# Designing a minibinder for dihydrofolate reductase

The target is dihydrofolate reductase from the Patescibacteria group.

Target sequence: MKLVSLPCSLAHLTKSSNIGSVKQGKFLNNTKRKEVIMHSISIITAMTNDKRVIGNKGEMPWGRMLRDLEYFKKLTMGFPVVVGYNTLVSISEMSRRSTNLLPGRTLCVLTRDQNKLTRFTDCIWLPDVMSVINLSQRIRVFIAGGENVYRQFIDLPEVRTIYMTRIIANYHGDTFFPNYSADDWLTIQRENHAVSEKNKHPLIFETLIRRK

Starting binder sequence: MEKELKKVIKEMKKYSKETMKLIKKTGGKNGKDAEDIKFAYVIFQQFIRQLLYKYEEQGKKISDEEVIKELSKDFPESIIKKFLKQGREDLKE

In silico complex, binder last:
């Protein structure tokens, strides 16, 4: 019955990422493709290419790169975005506010401690991973960090897609995107961006899908 | 309203209507009902945001009155107005 209530008409309006899997030729069968598209969790992250650094002392070491921020917005607009508490605080400090932190996206916070969210009045509290999985049954959900949250999701079968920005630069950091295996993840799309006014480092946007 | 966008709104109504049926069916009487109600609000909020963002992206306008007219047969007008207000404010960012 829930298949009839598919959000795919609105996903059609907002998606650009699923086209590549059809052209790669290997191969989810038709049934598995439908399940992945309809009921998947997507990870979205930006990391240094060499050591997978995602942060240092609660900040992005490379600062703000408009090209990556625009890509993040394009992919996530109109979908729930799930973060941990530390990432919520980082977004709040960057925007200098405690409400409407990601305009056009519902910011959901995965934490056991609801009381941490008192000043974040328009965020949706999710107490555990199962709550995220339950939400993803109805609408695509993006996981946007930090490190501990990525670790909780990267190995879950419900996570079918990673949108990865590789930053071609070296930075020291204290938080990292988890190790993952090429046996588990297939790159289906790659988009290279040379240095520009929008990005002080070369960027590679990759889309990975889970092999199994 | 353009033909393609009417089609999108119709499909959005279909999904939102299924969600509202679940809310009515479960009634908010237990912990599962509370989660279902929370998720219904998230989903409906996101659909209105997706609609408004799509019009913005295409350089087209849709009035709040048109959206309310299309959705109020199936959804409370107060909720539609709340999410339209939020969605319009989002676009100013």
């Amino acid at each position: 019955m829930k298949l009839v209530s598919l959000p795919c008409s609105l996903a059609h309006l907002t998606k650009s990422s699923n086209i590549g899997s059809v052209k790669q030729g290997k191969f989810l069968n038709n049934t598995k493709r439908k399940e992945v598209i309809m009921h998947s969790i997507s990870i979205i992250t930006a990391m240094t290419n060499d050591k997978r650094v995602i942060g240092n002392k609660g900040e992005m070491p490379w600062g703000r790169m408009l090209r990556d921020l625009e890509y993040f917005k394009k992919l996530t607009m109109g979908f729930p975005v799930v973060v941990g508490y530390n990432t919520l605080v980082s977004i709040s400090e960057m925007s200098r506010r405690s409400t409407n932190l990601l305009p056009g996206r519902t910011l959901c916070v995965l934490t056991r401690d609801q009381n941490k969210l008192t000043r974040f009045t328009d965020c949706i509290w999710l107490p555990d991973v199962m709550s995220v999985i339950n939400l993803s049954q109805r609408i695509r959900v993006f996981i946007a960090g930090g490190e501990n949250v990525y670790r909780q999701f990267i190995d879950l079968p419900e996570v079918r897609t990673i949108y990865m920005t590789r930053i071609i630069a070296n930075y020291h950091g204290d938080t990292f995107f988890p190790n993952y295996s090429a046996d588990d993840w297939l790159t289906i799309q790659r988009e290279n961006h040379a240095v520009s006014e929008k990005n002080k480092h070369p960027l590679i946007f990759e889309t990975l899908i889970r092999r199994k | 309203m353009e033909k393609e966008l009417k089609k999108v709104i119709k499909e959005m109504k279909k999904y939102s209507k299924e969600t509202m049926k679940l809310i009515k069916k479960t009634g908010g009487k237990n912990g599962k009902d509370a989660e279902d109600i929370k998720f219904a609000y998230v989903i409906f909020q996101q659909f209105i945001r997706q609609l408004l963002y799509k019009y913005e992206e295409q350089g087209k306008k849709i009035s709040d009155e048109e959206v309310i007219k299309e959705l109020s047969k199936d959804f409370p007008e107060s909720i539609i107005k709340k999410f339209l207000k939020q969605g319009r404010e989002d676009l100013k960012e």

All structures and binding outcomes here are predictions from modeled interfaces, not measurements.

## Helix 2 and the binder's tail

What happens with alanine in place of the binder's Asp36, in helix 2, and isoleucine in place of Glu93, at its tail?

The variant ranks far lower than its parent sequence, the starting design. Asp36 and Glu93 form salt bridges with target Arg138 and Arg97, respectively, which neither replacement can do. No reliable complex emerges, so the mutations' effects cannot be separated.

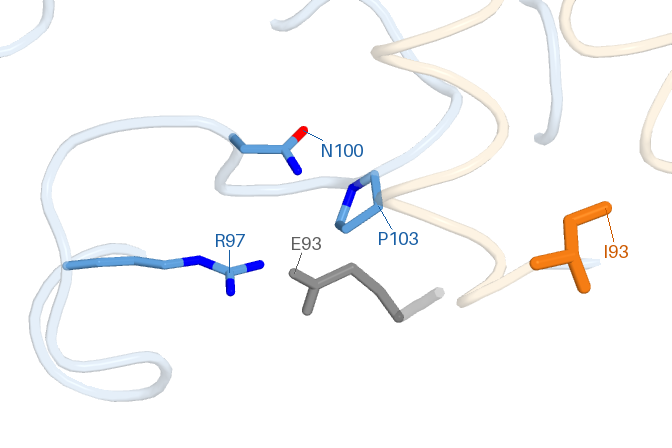
Isoleucine (orange) in place of Glu93 (gray), overlaid on the parent complex beside target Arg97, Asn100 and Pro103 (blue). Dashes in these pictures mark polar contacts in a single prediction; a bond that most other predictions lack is treated as absent in the text.

How does the binder fare with proline in place of Glu18 in helix 1, plus methionine in place of Gln46 and arginine in place of Gln50 in helix 2?

Predicted binding is greatly reduced, and the binder's placement becomes uncertain. In the parent, both glutamines hydrogen-bond to the backbone of target Gly78, and Gln46 also bonds to Gly104 and Thr106. Glu18 has no lasting contact, but proline may disrupt its helix.

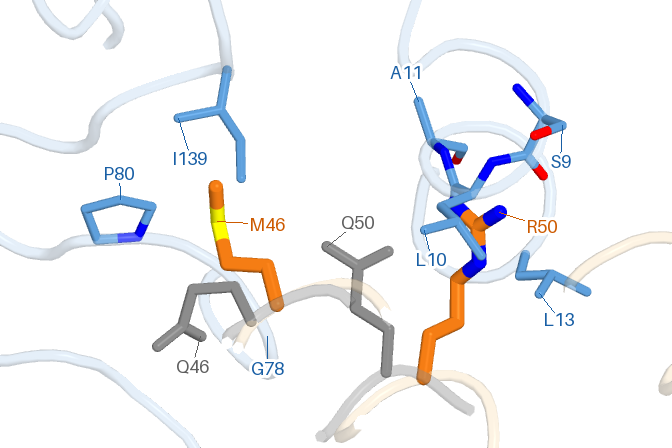
Methionine at 46 and arginine at 50, overlaid on the parent complex near target Gly78, Pro80 and Ile139.

What about valine in place of Phe39 and lysine in place of Gln46?

This pair scores far below the parent sequence, with no dependable binding position. Valine may be too short to cover target Leu126, Asn134 and Leu135 as Phe39 does, while lysine brings a charge to the largely nonpolar spot around target Phe79 and Ile139.

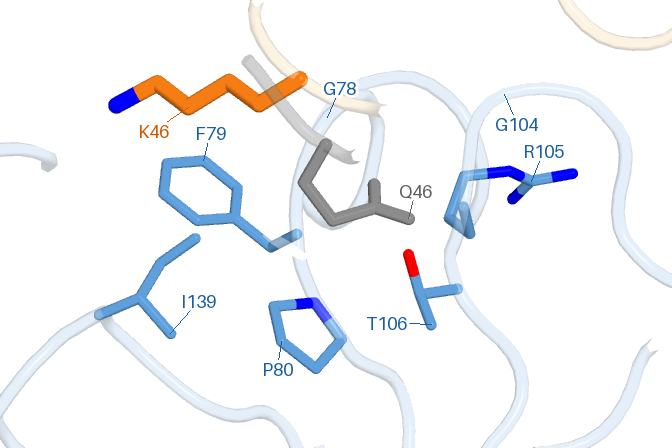
Lysine in place of Gln46, with target Phe79, Thr106 and Ile139.

What follows from asparagine in place of Phe39 and arginine in place of Gln50?

The design ranks lower. Arg50 preserves the hydrogen bond to target Gly78, but Asn39 retains only Leu135 among the ring's partners. The binder moves, and its Asp36 loses target Arg138. Reduced nonpolar contact is a plausible cause.

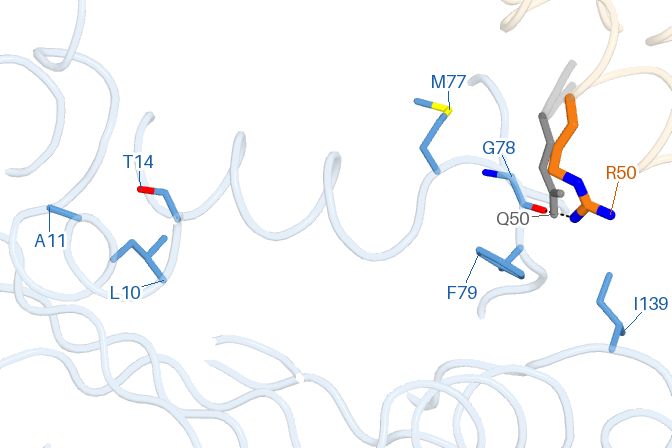
Arginine in place of Gln50, with target Met77, Gly78 and Phe79.

## Helices 1 and 4 alongside helix 2

What is the effect of alanine in place of Glu18 and, in helix 4, lysine in place of Glu89?

Predicted binding is improved, and this becomes the parent sequence. Neither position holds a lasting target contact before or after, so any effect is probably indirect. As the binder resettles, its Lys29 and Tyr41 reach target Ile124 and Phe47 reaches Ile139, although the Asp36 salt bridge and Phe39's contact with target Leu126 disappear.

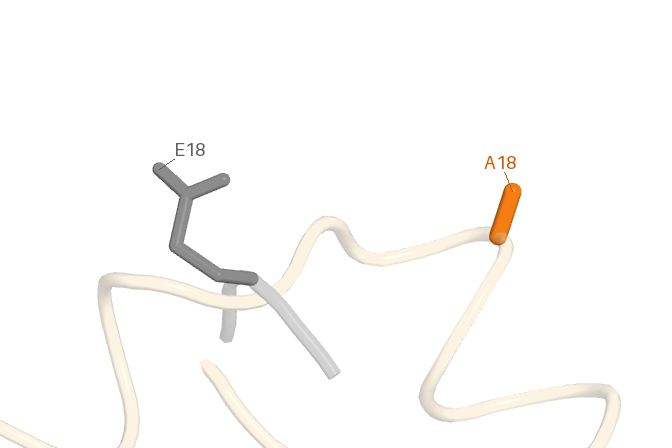
Alanine in place of Glu18, with the old binder superimposed on the new complex and no target residue close enough to show.

How does glutamate in place of Ser16, in helix 1, combine with serine in place of Asp90, in helix 4?

The variant ranks far lower. Position 16 stays off the target. Ser90 keeps the hydrogen bond to target Gly104 and adds one to Asn100, but gives up Asp90's snug fit against Pro103 and Gly104. Binder Gln46 also slips from target Pro80 and Ile139. The lost packing may outweigh the new bonding.

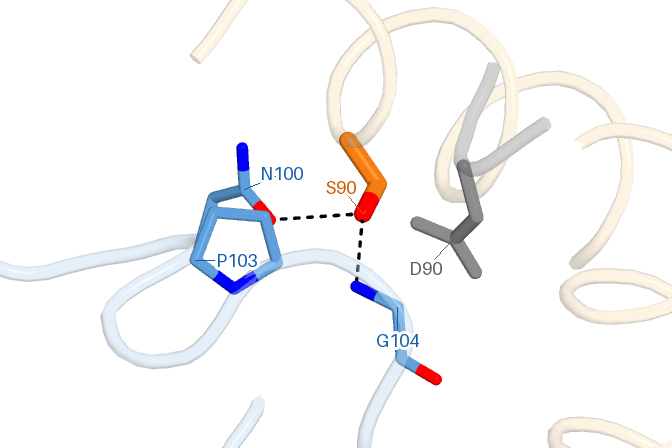
Serine in place of Asp90, with target Asn100, Pro103 and Gly104.

What comes of lysine in place of Glu4, in helix 1, and serine in place of Glu35, in helix 2?

Together they are computed to be strongly unfavorable, leaving no trustworthy complex. Glu4 has no lasting contact, while Glu35 hydrogen-bonds to target Ser131 and Asn134 in the starting design. Serine may not reach them, and the added net positive charge may suit this basic target poorly.

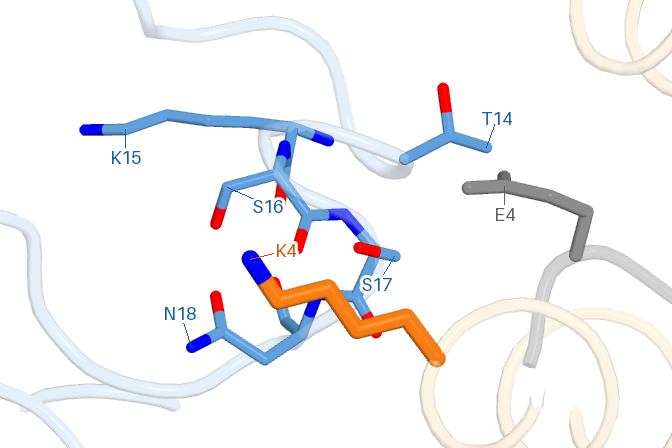
Lysine in place of Glu4, overlaid on the parent complex near target Lys15, Ser16 and Ser17.

Where does the design stand with glutamate in place of Tyr15, in helix 1, and valine in place of Arg49, in helix 2?

It scores above the parent sequence and replaces it. Tyr15's hydrogen bond to target Arg138 becomes a salt bridge. Val49 gives up arginine's hydrogen bond to target Thr106 but nestles against Met77 and Gly78 as well as Gly104. Both changes look complementary, but the binder also docks differently, so neither can be credited alone.

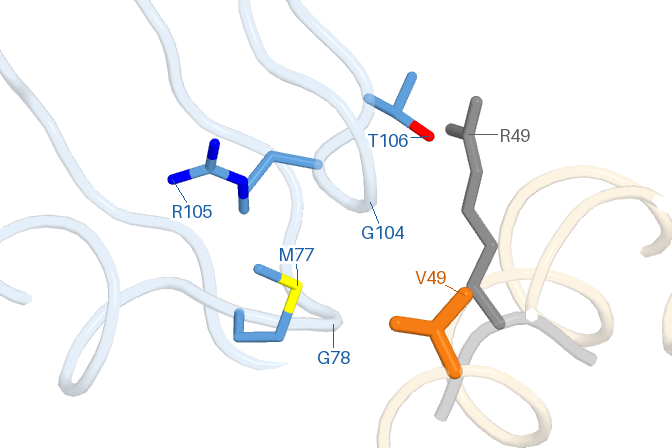
Valine in place of Arg49, with target Met77, Gly78 and Gly104.

## The surface around target Gly78 and Pro103

What happens with threonine in place of Gln46 and tryptophan in place of Tyr53, further along helix 2?

Predicted binding is reduced. Thr46 still meets target Gly78, Phe79 and Ile139 but no longer reaches Pro80 or Gly104 through Thr106, suggesting that length matters here. Trp53 keeps target Met77 but loses Lys74, and binder Gln50 lets go of Gly78.

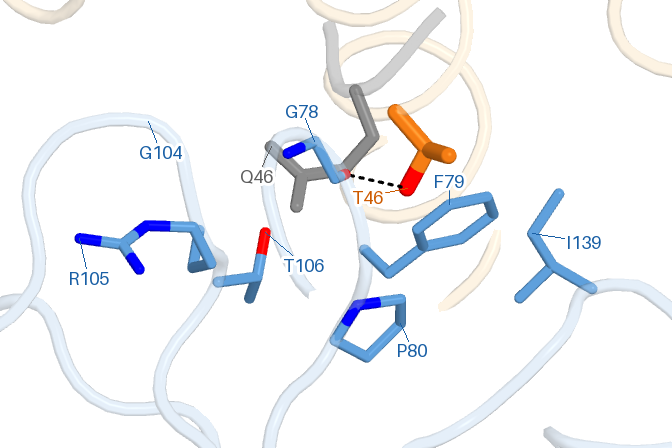
Threonine in place of Gln46, with target Gly78, Phe79, Thr106 and Ile139.

And with alanine in place of Val42, in helix 2, and lysine in place of Glu93?

Predicted binding is essentially unchanged, and the parent sequence stays. Ala42 only grazes target Thr106, where valine rests. Lys93 abandons glutamate's contacts with target Arg97, Asn100 and Pro103, while binder Phe39 gains Leu135. The tail's salt bridge therefore seems dispensable here.

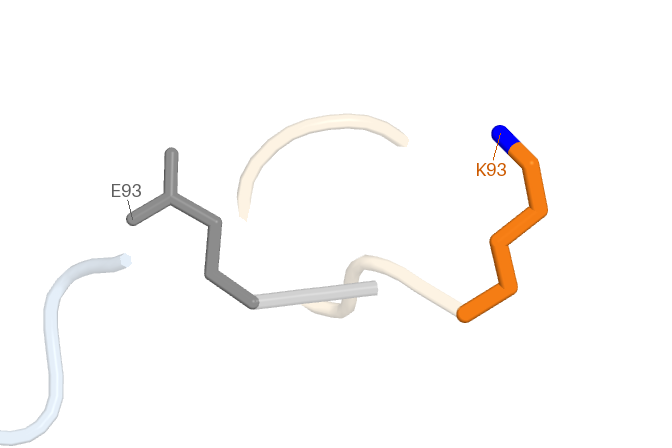
Lysine in place of Glu93, with the old binder superimposed on the new complex and no target residue within drawing range.

What does tyrosine do in place of each of Lys54 and Glu57, in helix 2, and Glu93?

This trial ranks lower. Position 54 remains out of contact, and 57 still just brushes target Lys74. Tyr93 trades the salt bridge for hydrogen bonding and packing with target Arg97, while binder Tyr53 loses Lys74. These contacts do not clearly explain the drop.

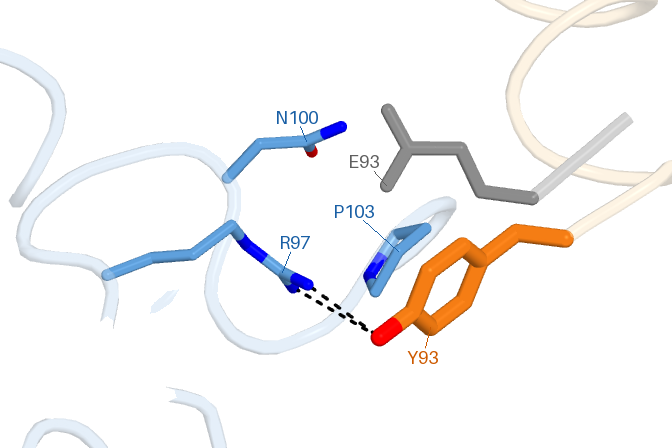
Tyrosine in place of Glu93, with target Arg97, Asn100 and Pro103.

What results from glutamate in place of Ser16, methionine in place of Gln46 and, in helix 4, methionine in place of Phe83?

The trio is computed to be favorable and becomes the parent sequence. Met46 sheds glutamine's hydrogen bonds but still lies against target Gly78, Phe79, Arg105, Thr106 and Ile139, suggesting that a long, uncharged side chain can suffice. Glu16 now touches target Leu3, binder Phe39 regains Leu126, and position 83 stays off the interface. Glu16 and Met46 each appeared in much lower-ranked variants, so the accompanying residues evidently matter.

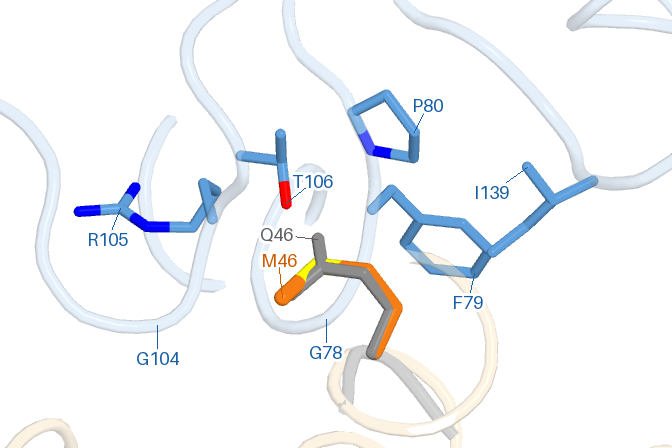
Methionine in place of Gln46 near target Phe79, Thr106 and Ile139, with the old binder superimposed on the new complex.

## Helix 1, the loops and the far end of helix 2

How does helix 1 take phenylalanine in place of Glu15 and glutamate in place of Leu22?

The design scores below the parent sequence. Phe15 leans on target Arg138 but cannot form the salt bridge, and binder Thr19 loses its hydrogen bond to that arginine. Position 22 merely exchanges faint contact with target Val22 for faint contact with Lys26 and Asn30.

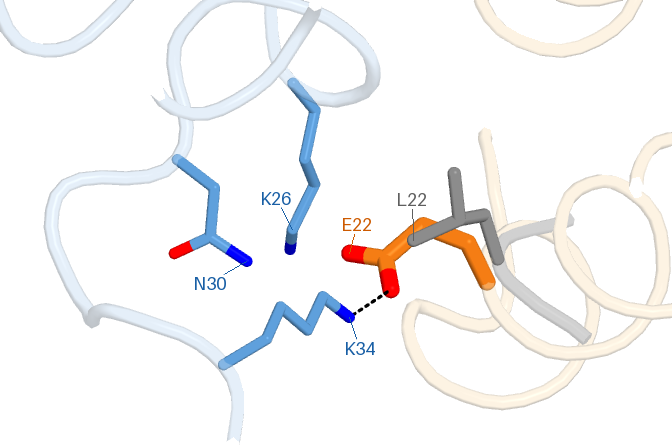
Glutamate in place of Leu22 near target Lys26, Asn30 and Lys34, with the old binder superimposed on the new complex.

What about leucine in place of both Glu15 and Asn30, a loop residue?

Predicted binding is sharply reduced. Leu15 hardly reaches target Arg138, and both the salt bridge and binder Thr19's hydrogen bond vanish. Position 30 has no lasting contact either way, making the loss of polar partners for Arg138 the likelier cause.

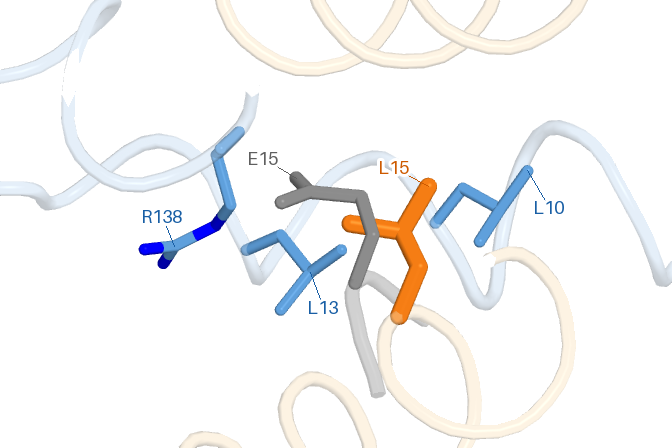
Leucine in place of Glu15, with target Leu10, Leu13 and Arg138.

What if phenylalanine in place of Glu15 is paired with glutamate in place of Met20, also in helix 1?

This version ranks far lower. Target Arg138 again loses its bonds to binder positions 15 and 19, and Glu20 forfeits methionine's contact with target Leu3. The drop is steeper than with Phe15 and Glu22, suggesting that position 20 favors a nonpolar side chain.

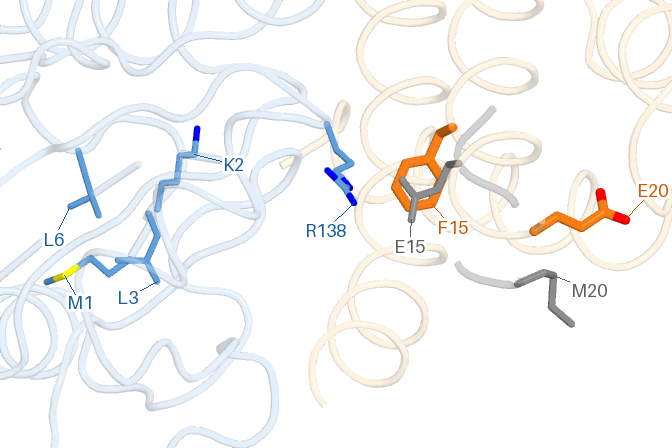
Phenylalanine at 15 and glutamate at 20, with target Leu3, Leu6 and Arg138.

How do the loops respond to asparagine in place of Gly31 and phenylalanine in place of Pro76?

The variant scores far below the parent sequence. Asn31 loses glycine's light touch on target Ser17, and Phe76 only skims Leu6, whereas proline sits against Val4. Glycine and proline often shape turns, so altered loop geometry may contribute.

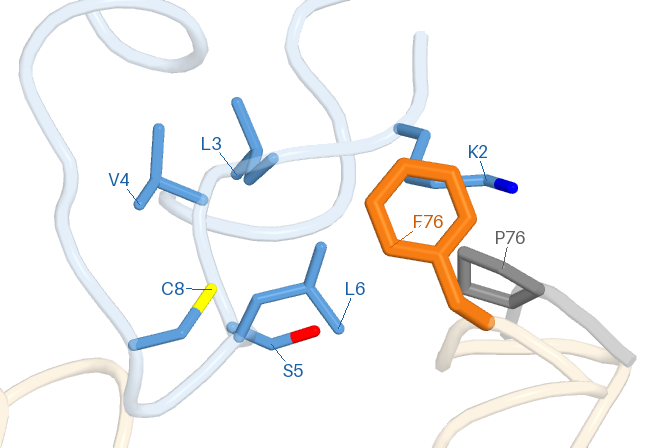
Phenylalanine in place of Pro76, with target Val4 and Leu6.

What happens with methionine in place of Ile23 in helix 1, plus arginine in place of Lys32 and asparagine in place of Tyr53 in helix 2?

Predicted binding is about the same, so the mutations are not kept. Positions 23 and 32 stay clear of the target. Asn53 retains target Met77 but loses Lys74, while binder Lys38 gains a hydrogen bond to the backbone of target Lys15. A ring at 53 appears optional.

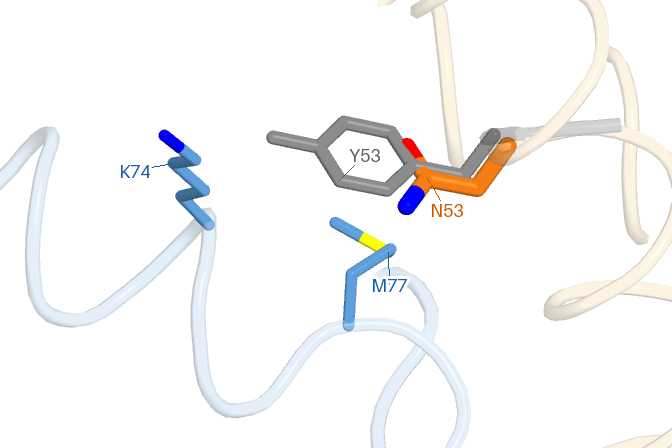
Asparagine in place of Tyr53, with target Lys74 and Met77.

## What the target wants from a binder

The best design carries Glu15, Glu16, Ala18, Met46, Val49, Met83 and Lys89. It ranks far higher than the start, with a confidently predicted interface.

Final binder sequence: MEKELKKVIKEMKKEEKATMKLIKKTGGKNGKDAEDIKFAYVIFQMFIVQLLYKYEEQGKKISDEEVIKELSKDFPESIIKKMLKQGRKDLKE

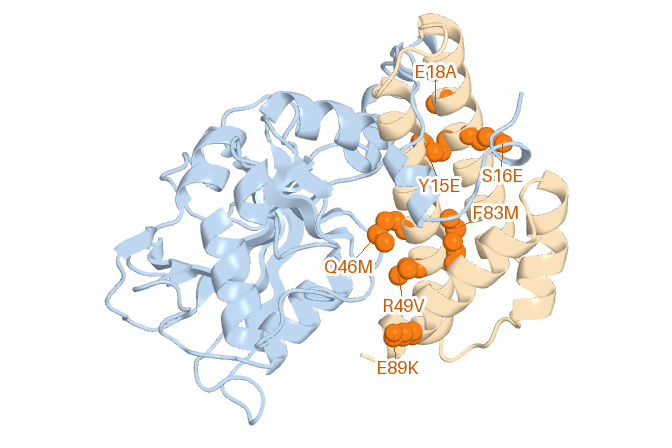
The final complex, with the target pale blue, the binder pale orange and side chains that differ from the start as orange spheres.

The predictions favor a largely nonpolar face on binder helix 2: a large hydrophobic residue at 39 for target Ile124, Leu126 and Leu135, Ile43 and Phe47 against Ile139, and compact valine at 49 beside Met77. Position 46 suits a long, uncharged side chain, methionine or glutamine, reaching from target Phe79 to Thr106, while Gln50 bonds to the Gly78 backbone.

Around this core, they favor glutamate at 15 and threonine at 19 for target Arg138, methionine at 20 for Leu3, proline at 76 for Val4, and aspartate at 90 beside Pro103 and Gly104. Positions 42, 53 and 93 tolerate some substitutions.

Since mutations were tested in groups, the cautions are inferences: avoid nonpolar residues at 15, charge at 20, small side chains at 39, short or charged ones at 46, proline within helix 1, and replacing Gly31 and Pro76 together.